The site on this TsaA-like domain-containing protein posed a mixed chemical problem. Its strands and loops set hydrophobic side chains among acidic and basic ones, so a binder had to cover greasy surface while accommodating the charges and backbone groups beside it.

Target sequence: MEINPIGTAYKKESSDIMKIEIRQDYAEGLEGIDSLKEIVILYWMHELGKKERKKLKVHPRGDPTRPLAGVFTLRSPLRPNPIGVTKVRLVGREENSLFVEGLDAFDESPVVDIKKA

Starting nanobody (VHH) sequence: EVQLVESGGGLVQTGDSLRLSCAASGSTSILLIMAWFRQAPGKQRELVARVYLNGNTEYADFAKVRFTISRDTAKQTVYLQMSSLRPEDTAVYYCAVKDITGTYWGQGTQVTVSS

The two are predicted to dock like this:
């Protein structure tokens, strides 16, 4: 099973607007997107290493005074498949680039998928 | 460097209409959001309306019925049509624009509505 990133999210400085560049191979999938007010971005939280992704119990909020909890009971990015899922406002489009407000991804995060909100 | 020039403010009577304009210049990036804010004496600055690059708009509750925001992307200009003005609309009205790097503010234009 393979997951193919469709693009990359970029953030400049402390801006709350991110630019999502969609790869040309997937650009036809953007047809009709301009009419949407909100979309859902699925992105990979790529700054985690493989060792962190093998952990199945973690201290909530990274607090070592808290007892370990199973990762599936938490929203921690420390998990086997660190997929972020965020509803965002679509600000606009320029060619294969989308501008969105409210994405909580880091700069250069791979975008896995986009869905209607 | 983005520069904003607001116009259209002034002294009017209750029930009058005004149209505010704000022209942006000097931007090297596409303007993603254009907006109007206002600040009455002793109050916090508050959003009036904003318009996105894709044409979608958002209004504060007090503005939904009486105010209309629009933009002319070719002229890089945003407008606020204000109708049925009331004394509580008295404030300095600020233009704001946002591109990928951040938010830029105008100097403000005074709107005063007398009873």
């Amino acid at each position: 099973m393979e997951i193919n990133p469709i693009g990359t999210a970029y953030k400049k400085e402390s801006s709350d607007i991110m630019k999502i560049e969609i790869r040309q191979d997937y650009a036809e999938g953007l047809e009709g997107i301009d009419s949407l007010k909100e979309i859902v971005i699925l992105y990979w939280m790529h700054e985690l290493g493989k060792k962190e992704r093998k952990k199945l119990k973690v201290h909530p909020r990274g607090d070592p005074t808290r007892p370990l909890a199973g990762v599936f009971t938490l929203r921690s990015p420390l998990r086997p498949n660190p997929i972020g899922v965020t509803k965002v406002r679509l600000v606009g489009r320029e060619e294969n680039s989308l501008f969105v407000e409210g994405l909580d991804a880091f700069d250069e995060s791979p975008v896995v998928d986009i869905k209607k909100a | 460097e983005v520069q904003l020039v607001e116009s259209g403010g002034g002294l009017v009577q209750t029930g009058d209409s005004l149209r505010l304009s704000c022209a942006a210049s000097g931007s090297t990036s596409i303007l993603l959001i254009m907006a109007w804010f206002r600040q009455a004496p002793g109050k916090q600055r508050e959003l009036v309306a904003r318009v996105y690059l894709n044409g979608n708009t958002e209004y504060a509750d007090f503005a939904k019925v009486r105010f209309t925001i629009s933009r002319d992307t070719a002229k890089q200009t945003v407008y606020l049509q204000m109708s049925s003005l009331r004394p509580e609309d008295t404030a300095v009205y600020y233009c704001a624009v946002k591109d990928i790097t951040g938010t830029y503010w105008g100097q403000g234009t005074q709107v005063t509505v007398s009873s």

Numbering runs sequentially along each chain, without an antibody scheme. All structures here were modeled, and every verdict on binding was a prediction from the modeled interface, with nothing measured.

At the start, the nanobody's CDR1 and CDR3 loops lay against target I17 and F99. CDR2 ran along the strand carrying target R89, L90 and V91, and also reached target E101. A script chose the mutations, applying each step to the best design so far, called the current lead.

## Step 1: N54->S/N56->L

N54->S/N56->L, in CDR2, was predicted to be severely damaging, and the starting design remained the current lead. Serine kept the hydrogen bonds that N54 had made to the backbone of target L90 and V91. Leucine still lay against target K37 and added contact with target R89. The contacts did not explain the loss, and neither mutation could be blamed individually.

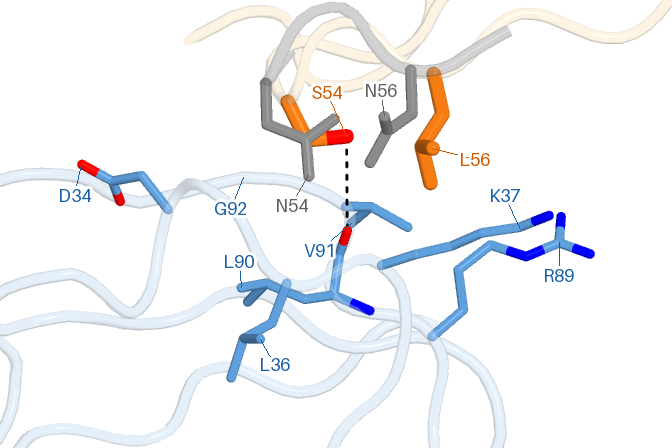
N54->S/N56->L near target K37, R89, L90 and V91, with old side chains gray, new ones orange and target residues blue. Dashes in these pictures mark polar contacts in a single prediction; the discussion ignores those that don't recur across predictions.

## Step 2: N54->D

N54->D alone made the nanobody far less likely to bind, by the model, and was discarded. No reliable bound arrangement emerged, so new contacts could not be read. Aspartate matches asparagine in size but is charged and lacks the side-chain hydrogen-bond donor, which plausibly made it a poor neighbor for the target's backbone carbonyls around L90 and V91.

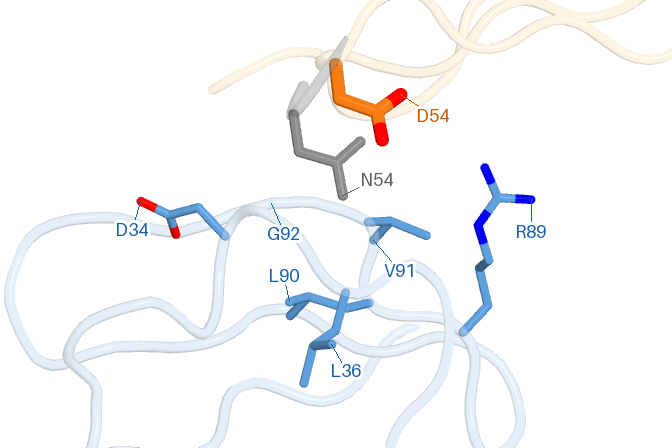
N54->D beside target D34, L90 and V91.

## Step 3: R50->H/E58->Q

R50->H/E58->Q scored level with the current lead and was not kept. It removed two CDR2 salt bridges, from R50 to target E101 and from E58 to target R89, and neither replacement held a steady contact. Binder Y52 gained packing against target L90 and E101. That may have compensated, or the bridges may have repaid little more than the cost of pulling their charges from water.

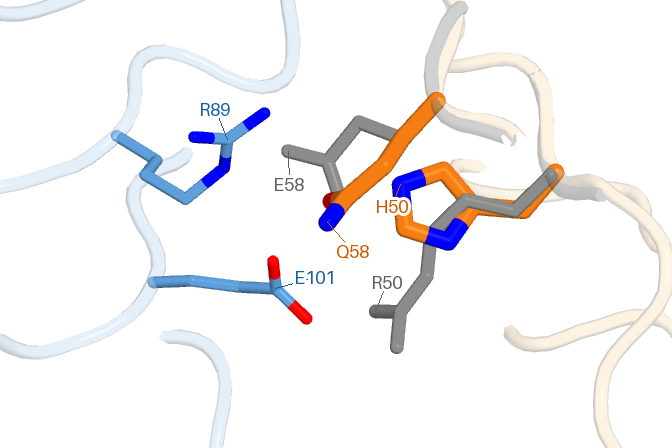
R50->H/E58->Q facing target R89 and E101.

## Step 4: K98->T/D99->T

K98->T/D99->T, in CDR3, was predicted to improve binding, and this design became the current lead. K98 had bridged to target D16 and E101 and leaned on target I17, which T98 only grazed. D99 had made no steady contact, while T99 brushed target S15. Binder I100 also gained contact with target K12. Two small neutral residues may have let the loop settle better, but the credit belonged to the pair.

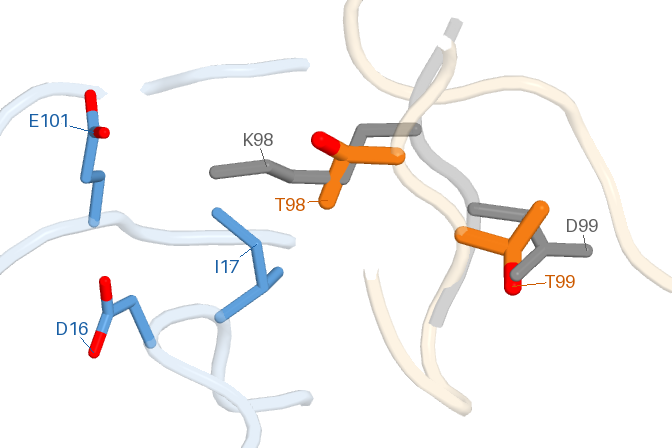
K98->T/D99->T near target D16, I17 and E101.

## Step 5: Y52->L

With Y52->L in CDR2, the nanobody was predicted to bind more tightly, and the mutation joined both threonines in the current lead. Tyrosine had rested on target R89 and V91 and hydrogen-bonded to target E101. Leucine kept the packing without the hydrogen bond. A compact aliphatic group apparently suited the valine and the arginine's hydrocarbon stem better than a bulky phenol did.

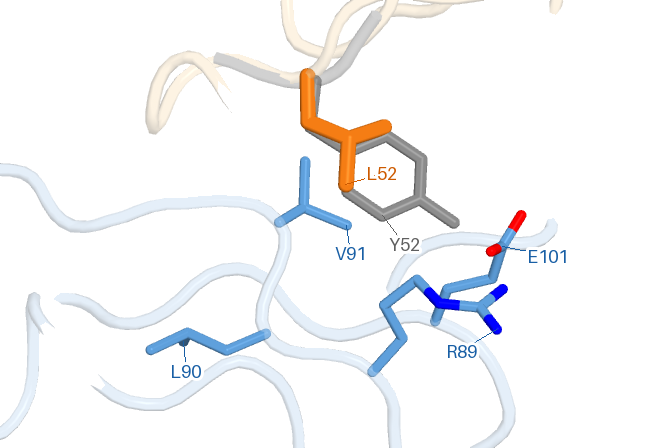
Y52->L against target R89 and V91, with target E101 nearby.

## Step 6: T98->P/G102->M

T98->P/G102->M scored far below the current lead and was dropped. The original CDR3 residues had only skimmed target I17 and S15, respectively, yet the mutant could not be placed on the target with confidence. Proline restricts the backbone and methionine adds bulk where glycine had none, so either could have distorted the loop.

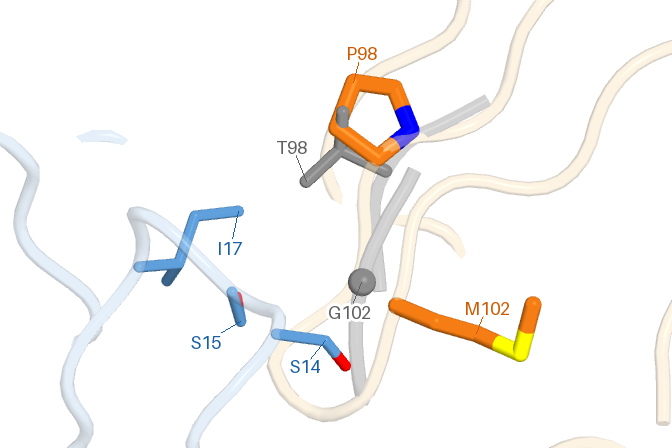
T98->P/G102->M near target S14, S15 and I17.

## Step 7: S29->E/I100->L

S29->E/I100->L was predicted to be tolerated, with no gain to displace the current lead. Position 29 in CDR1 had no lasting contact either way. In CDR3, leucine preserved the packing on target I17 and F99 and the backbone hydrogen bond to target S15, while trading target K12 and M18 for K19. This hydrophobic patch seemed to accept either isomer.

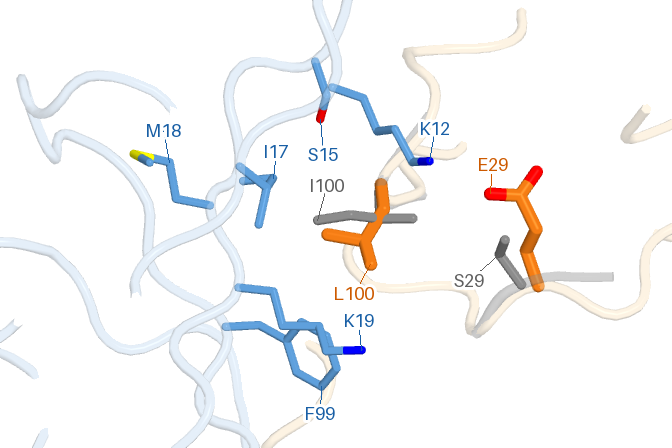
S29->E/I100->L, with target K12, S15, I17, M18, K19 and F99.

## Step 8: R50->Y

R50->Y was predicted to impair binding sharply and was rejected. Arginine had bridged to target E101 despite lying near the like charge of target R89. Tyrosine packed against and hydrogen-bonded to that target arginine instead. The E101 bridge disappeared, along with binder E58's bridge to target R89 and binder L53's packing on target V91. Since both bridges had been expendable in step 3, the ring may also have disturbed how CDR2 sat.

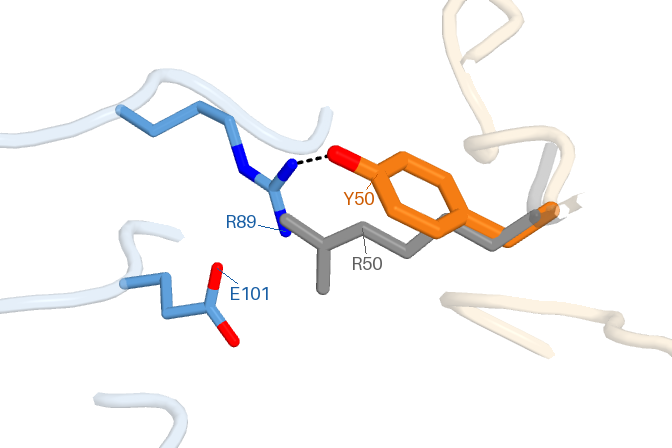
R50->Y near target R89 and E101.

## Step 9: T101->S

T101->S in CDR3 left predicted binding essentially unchanged, and the current lead stood. Threonine had made only glancing contact with target K12 and S15. The serine variant formed a backbone hydrogen bond to target S14, while binder I30 lost contact with target E94. These small shifts at the rim may have offset each other.

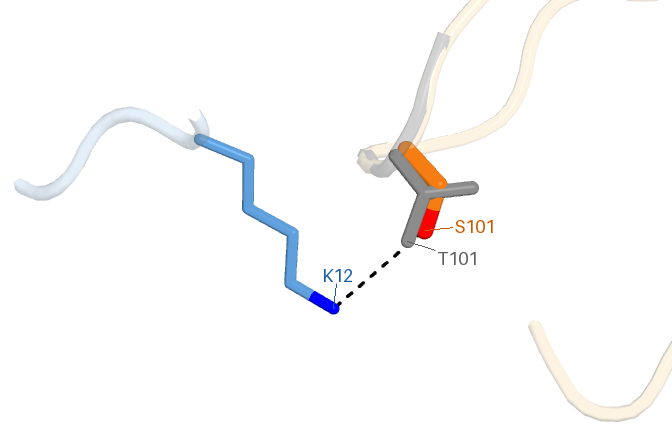
T101->S beside target K12.

## Step 10: L32->M/T101->I

The L32->M/T101->I variant was predicted to bind more weakly and was set aside. Methionine in CDR1 covered target I17 and F99 as leucine had, and isoleucine stayed at the fringe near target K12, S14 and S15. The contacts offered no clear cause. A more flexible side chain on the hydrophobic patch or an exposed greasy one at the rim could each have carried a cost.

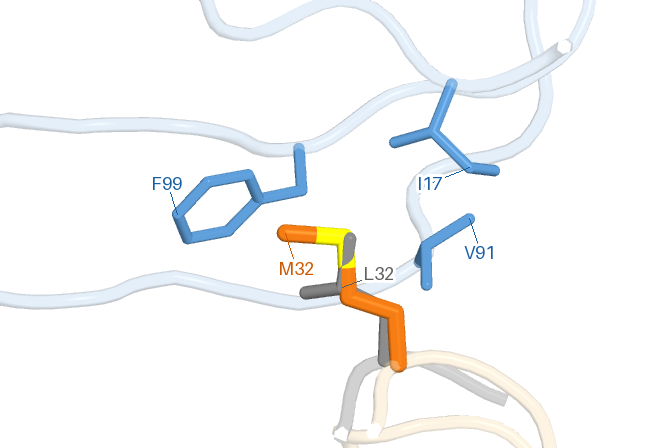
L32->M near target I17, V91 and F99.

## Step 11: S29->E

S29->E on its own scored about the same as the current lead and was not retained. Neither serine nor glutamate engaged the target steadily. As in step 7, the added charge probably remained in solvent, where it had little effect on the interface.

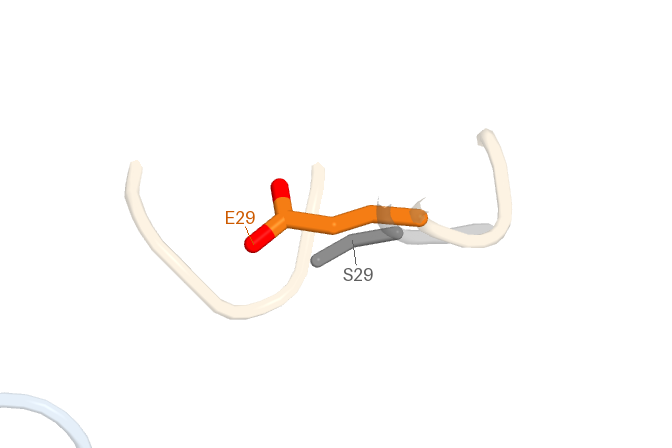
S29->E, with no target residue close enough to be drawn.

## Step 12: G102->A

G102->A made no appreciable difference to predicted binding, so glycine stayed. Alanine brushed target S14 as well as S15 without packing firmly on either. There appeared to be room for a methyl group in this part of CDR3, though that did not establish whether the methionine of step 6 could fit.

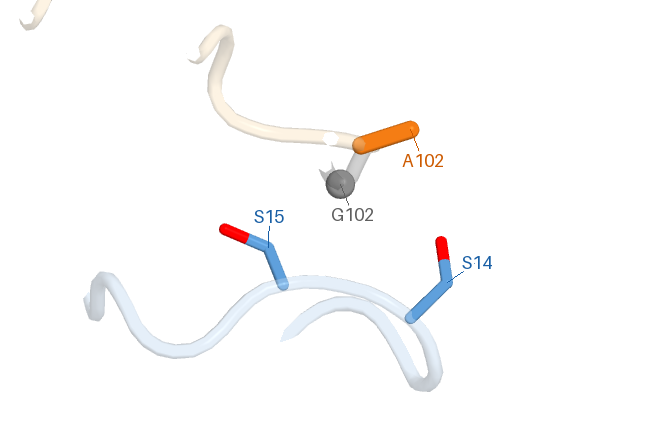
G102->A next to target S14 and S15.

## Step 13: I100->L/T101->S

Combined, I100->L/T101->S was predicted to be neutral, leaving the current lead in place. Leucine again contacted target I17, K19 and F99, but this time the backbone hydrogen bond to target S15 was absent. Serine only skimmed target K12 and E13. The packing on the hydrophobic patch therefore looked more important than that particular bond.

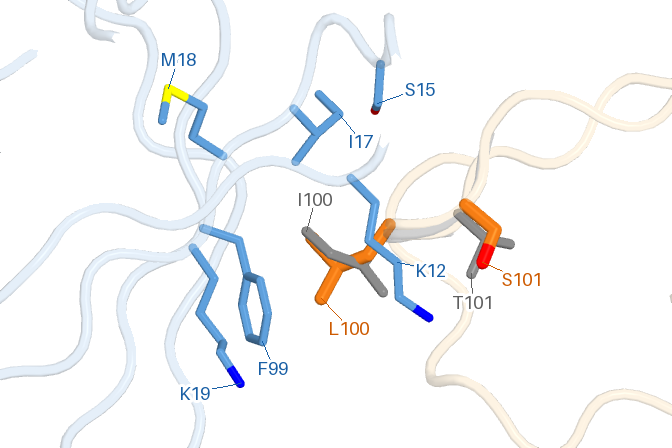
I100->L/T101->S near target K12, S15, I17, K19 and F99.

## Step 14: T101->D

T101->D was about as likely to bind as the current lead, by the model, and was not adopted. In place of threonine's faint contacts, aspartate brought a salt bridge with target K12 and a backbone hydrogen bond to target S14. At an exposed edge, water competes well for such groups, which could explain why they earned nothing.

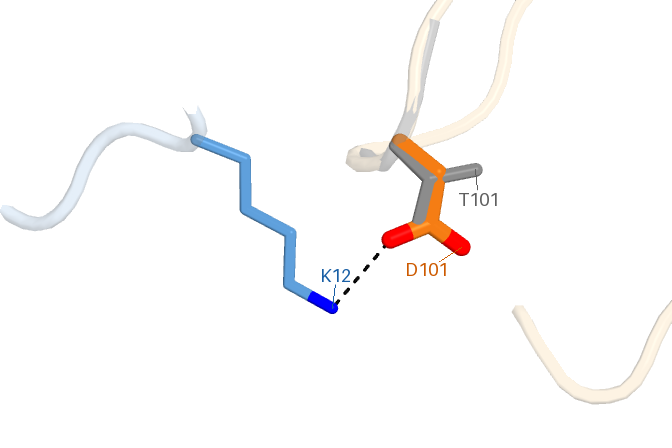
T101->D facing target K12.

## Step 15: L52->Y/N56->H

L52->Y/N56->H was predicted to be damaging and went no further. The restored tyrosine kept the packing on target R89 and V91 and added hydrogen bonds to target R89 and E101. Histidine lay on target K37, as asparagine had. The result agreed with the preference for leucine in step 5 despite the extra polar contacts, although histidine may have contributed.

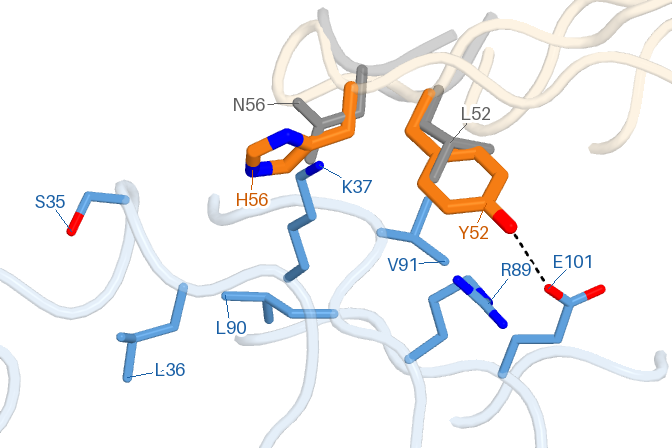
L52->Y/N56->H near target K37, R89, V91 and E101.

## Step 16: I30->P/I100->L

For I30->P/I100->L, the prediction was a tie with the current lead, which was retained. Proline in CDR1 kept isoleucine's contact with target E94 but lost the one with target F99. Leucine held target I17, K19 and F99 as in earlier steps. With binder positions 32 and 100 available to cover the phenylalanine, position 30's share was perhaps dispensable.

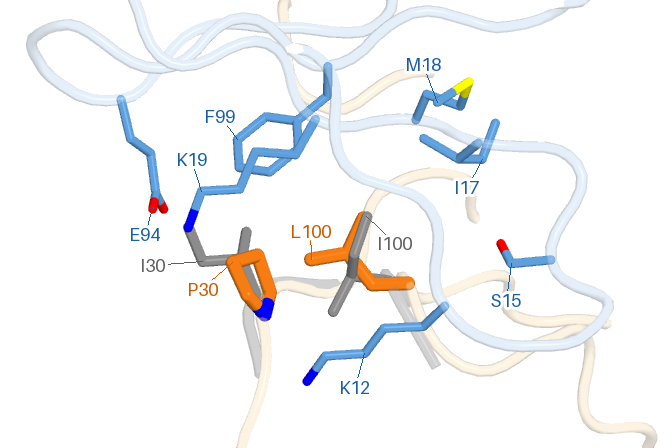
I30->P/I100->L near target I17, K19, E94 and F99.

## Step 17: L53->A/E58->R

L53->A/E58->R was predicted to weaken binding greatly and was discarded. L53 had packed on target V91 and G92, which alanine scarcely reached, and both binder positions 53 and 54 lost their backbone-to-backbone hydrogen bonds to target V91. Meanwhile, R58 replaced the salt bridge to target R89 with a like-charge encounter. Loosened strand pairing and repulsion were both plausible causes and could not be separated.

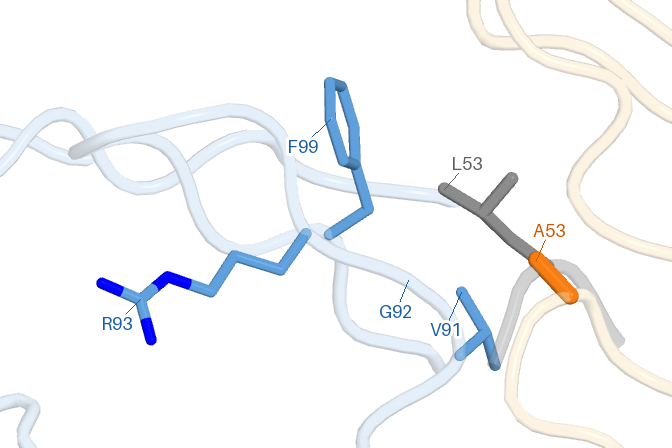
L53->A beside target V91, G92, R93 and F99.

## Step 18: R50->K

R50->K scored below the current lead and was not carried forward. Lysine conserved the charge but hardly reached target E101, so the salt bridge was lost. Arginine's longer reach and broad guanidinium group probably mattered. The harmless loss of this bridge in step 3 had come with E58 neutralized and with Y52 and K98 still present, suggesting that its value depended on its surroundings.

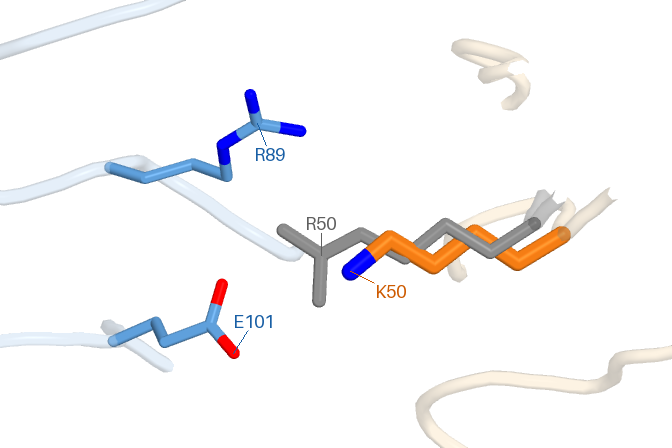
R50->K near target R89 and E101.

## The resulting design

The best design overall came from step 5 and carried Y52->L/K98->T/D99->T. It scored far above the starting nanobody, although its modeled interface was only moderately confident.

Final sequence: EVQLVESGGGLVQTGDSLRLSCAASGSTSILLIMAWFRQAPGKQRELVARVLLNGNTEYADFAKVRFTISRDTAKQTVYLQMSSLRPEDTAVYYCAVTTITGTYWGQGTQVTVSS

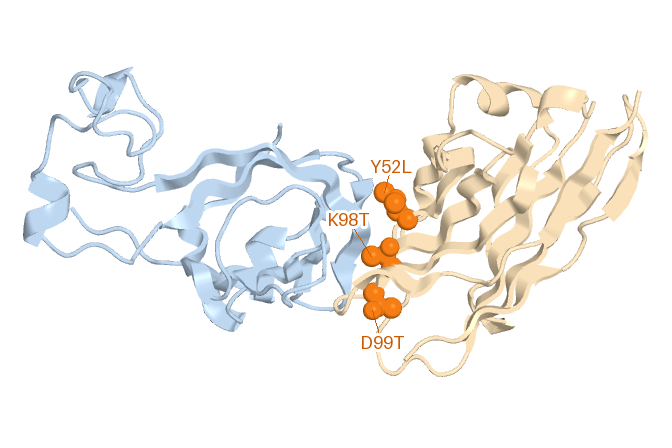
The final complex, with the target pale blue, the binder pale orange and side chains that differ from the start as orange spheres.

## What this target wants

The predictions favored a CDR2 paired with the target strand at L90 to G92. On the binder, that meant leucine at 53 and asparagine at 54, both bonding backbone to backbone with target V91, and leucine rather than tyrosine at 52 over target R89 and V91. In the final setting, they favored arginine at binder position 50 to reach target E101, with binder E58 paired to target R89.

The second anchor was the target's I17 and F99 patch, covered by branched aliphatic side chains: leucine at binder position 32 and isoleucine or leucine at 100. Threonines at binder positions 98 and 99 were predicted to be advantageous as a pair. Binder positions 29, 30, 101 and 102 tolerated some changes without benefit, and added polar contacts did not reliably help.

The predictions argued against aspartate at binder position 54 and against tyrosine or lysine at 50. They also disfavored N54->S/N56->L, T98->P/G102->M and L53->A/E58->R strongly, and L32->M/T101->I and L52->Y/N56->H less severely, though those verdicts applied to the pairs as tested.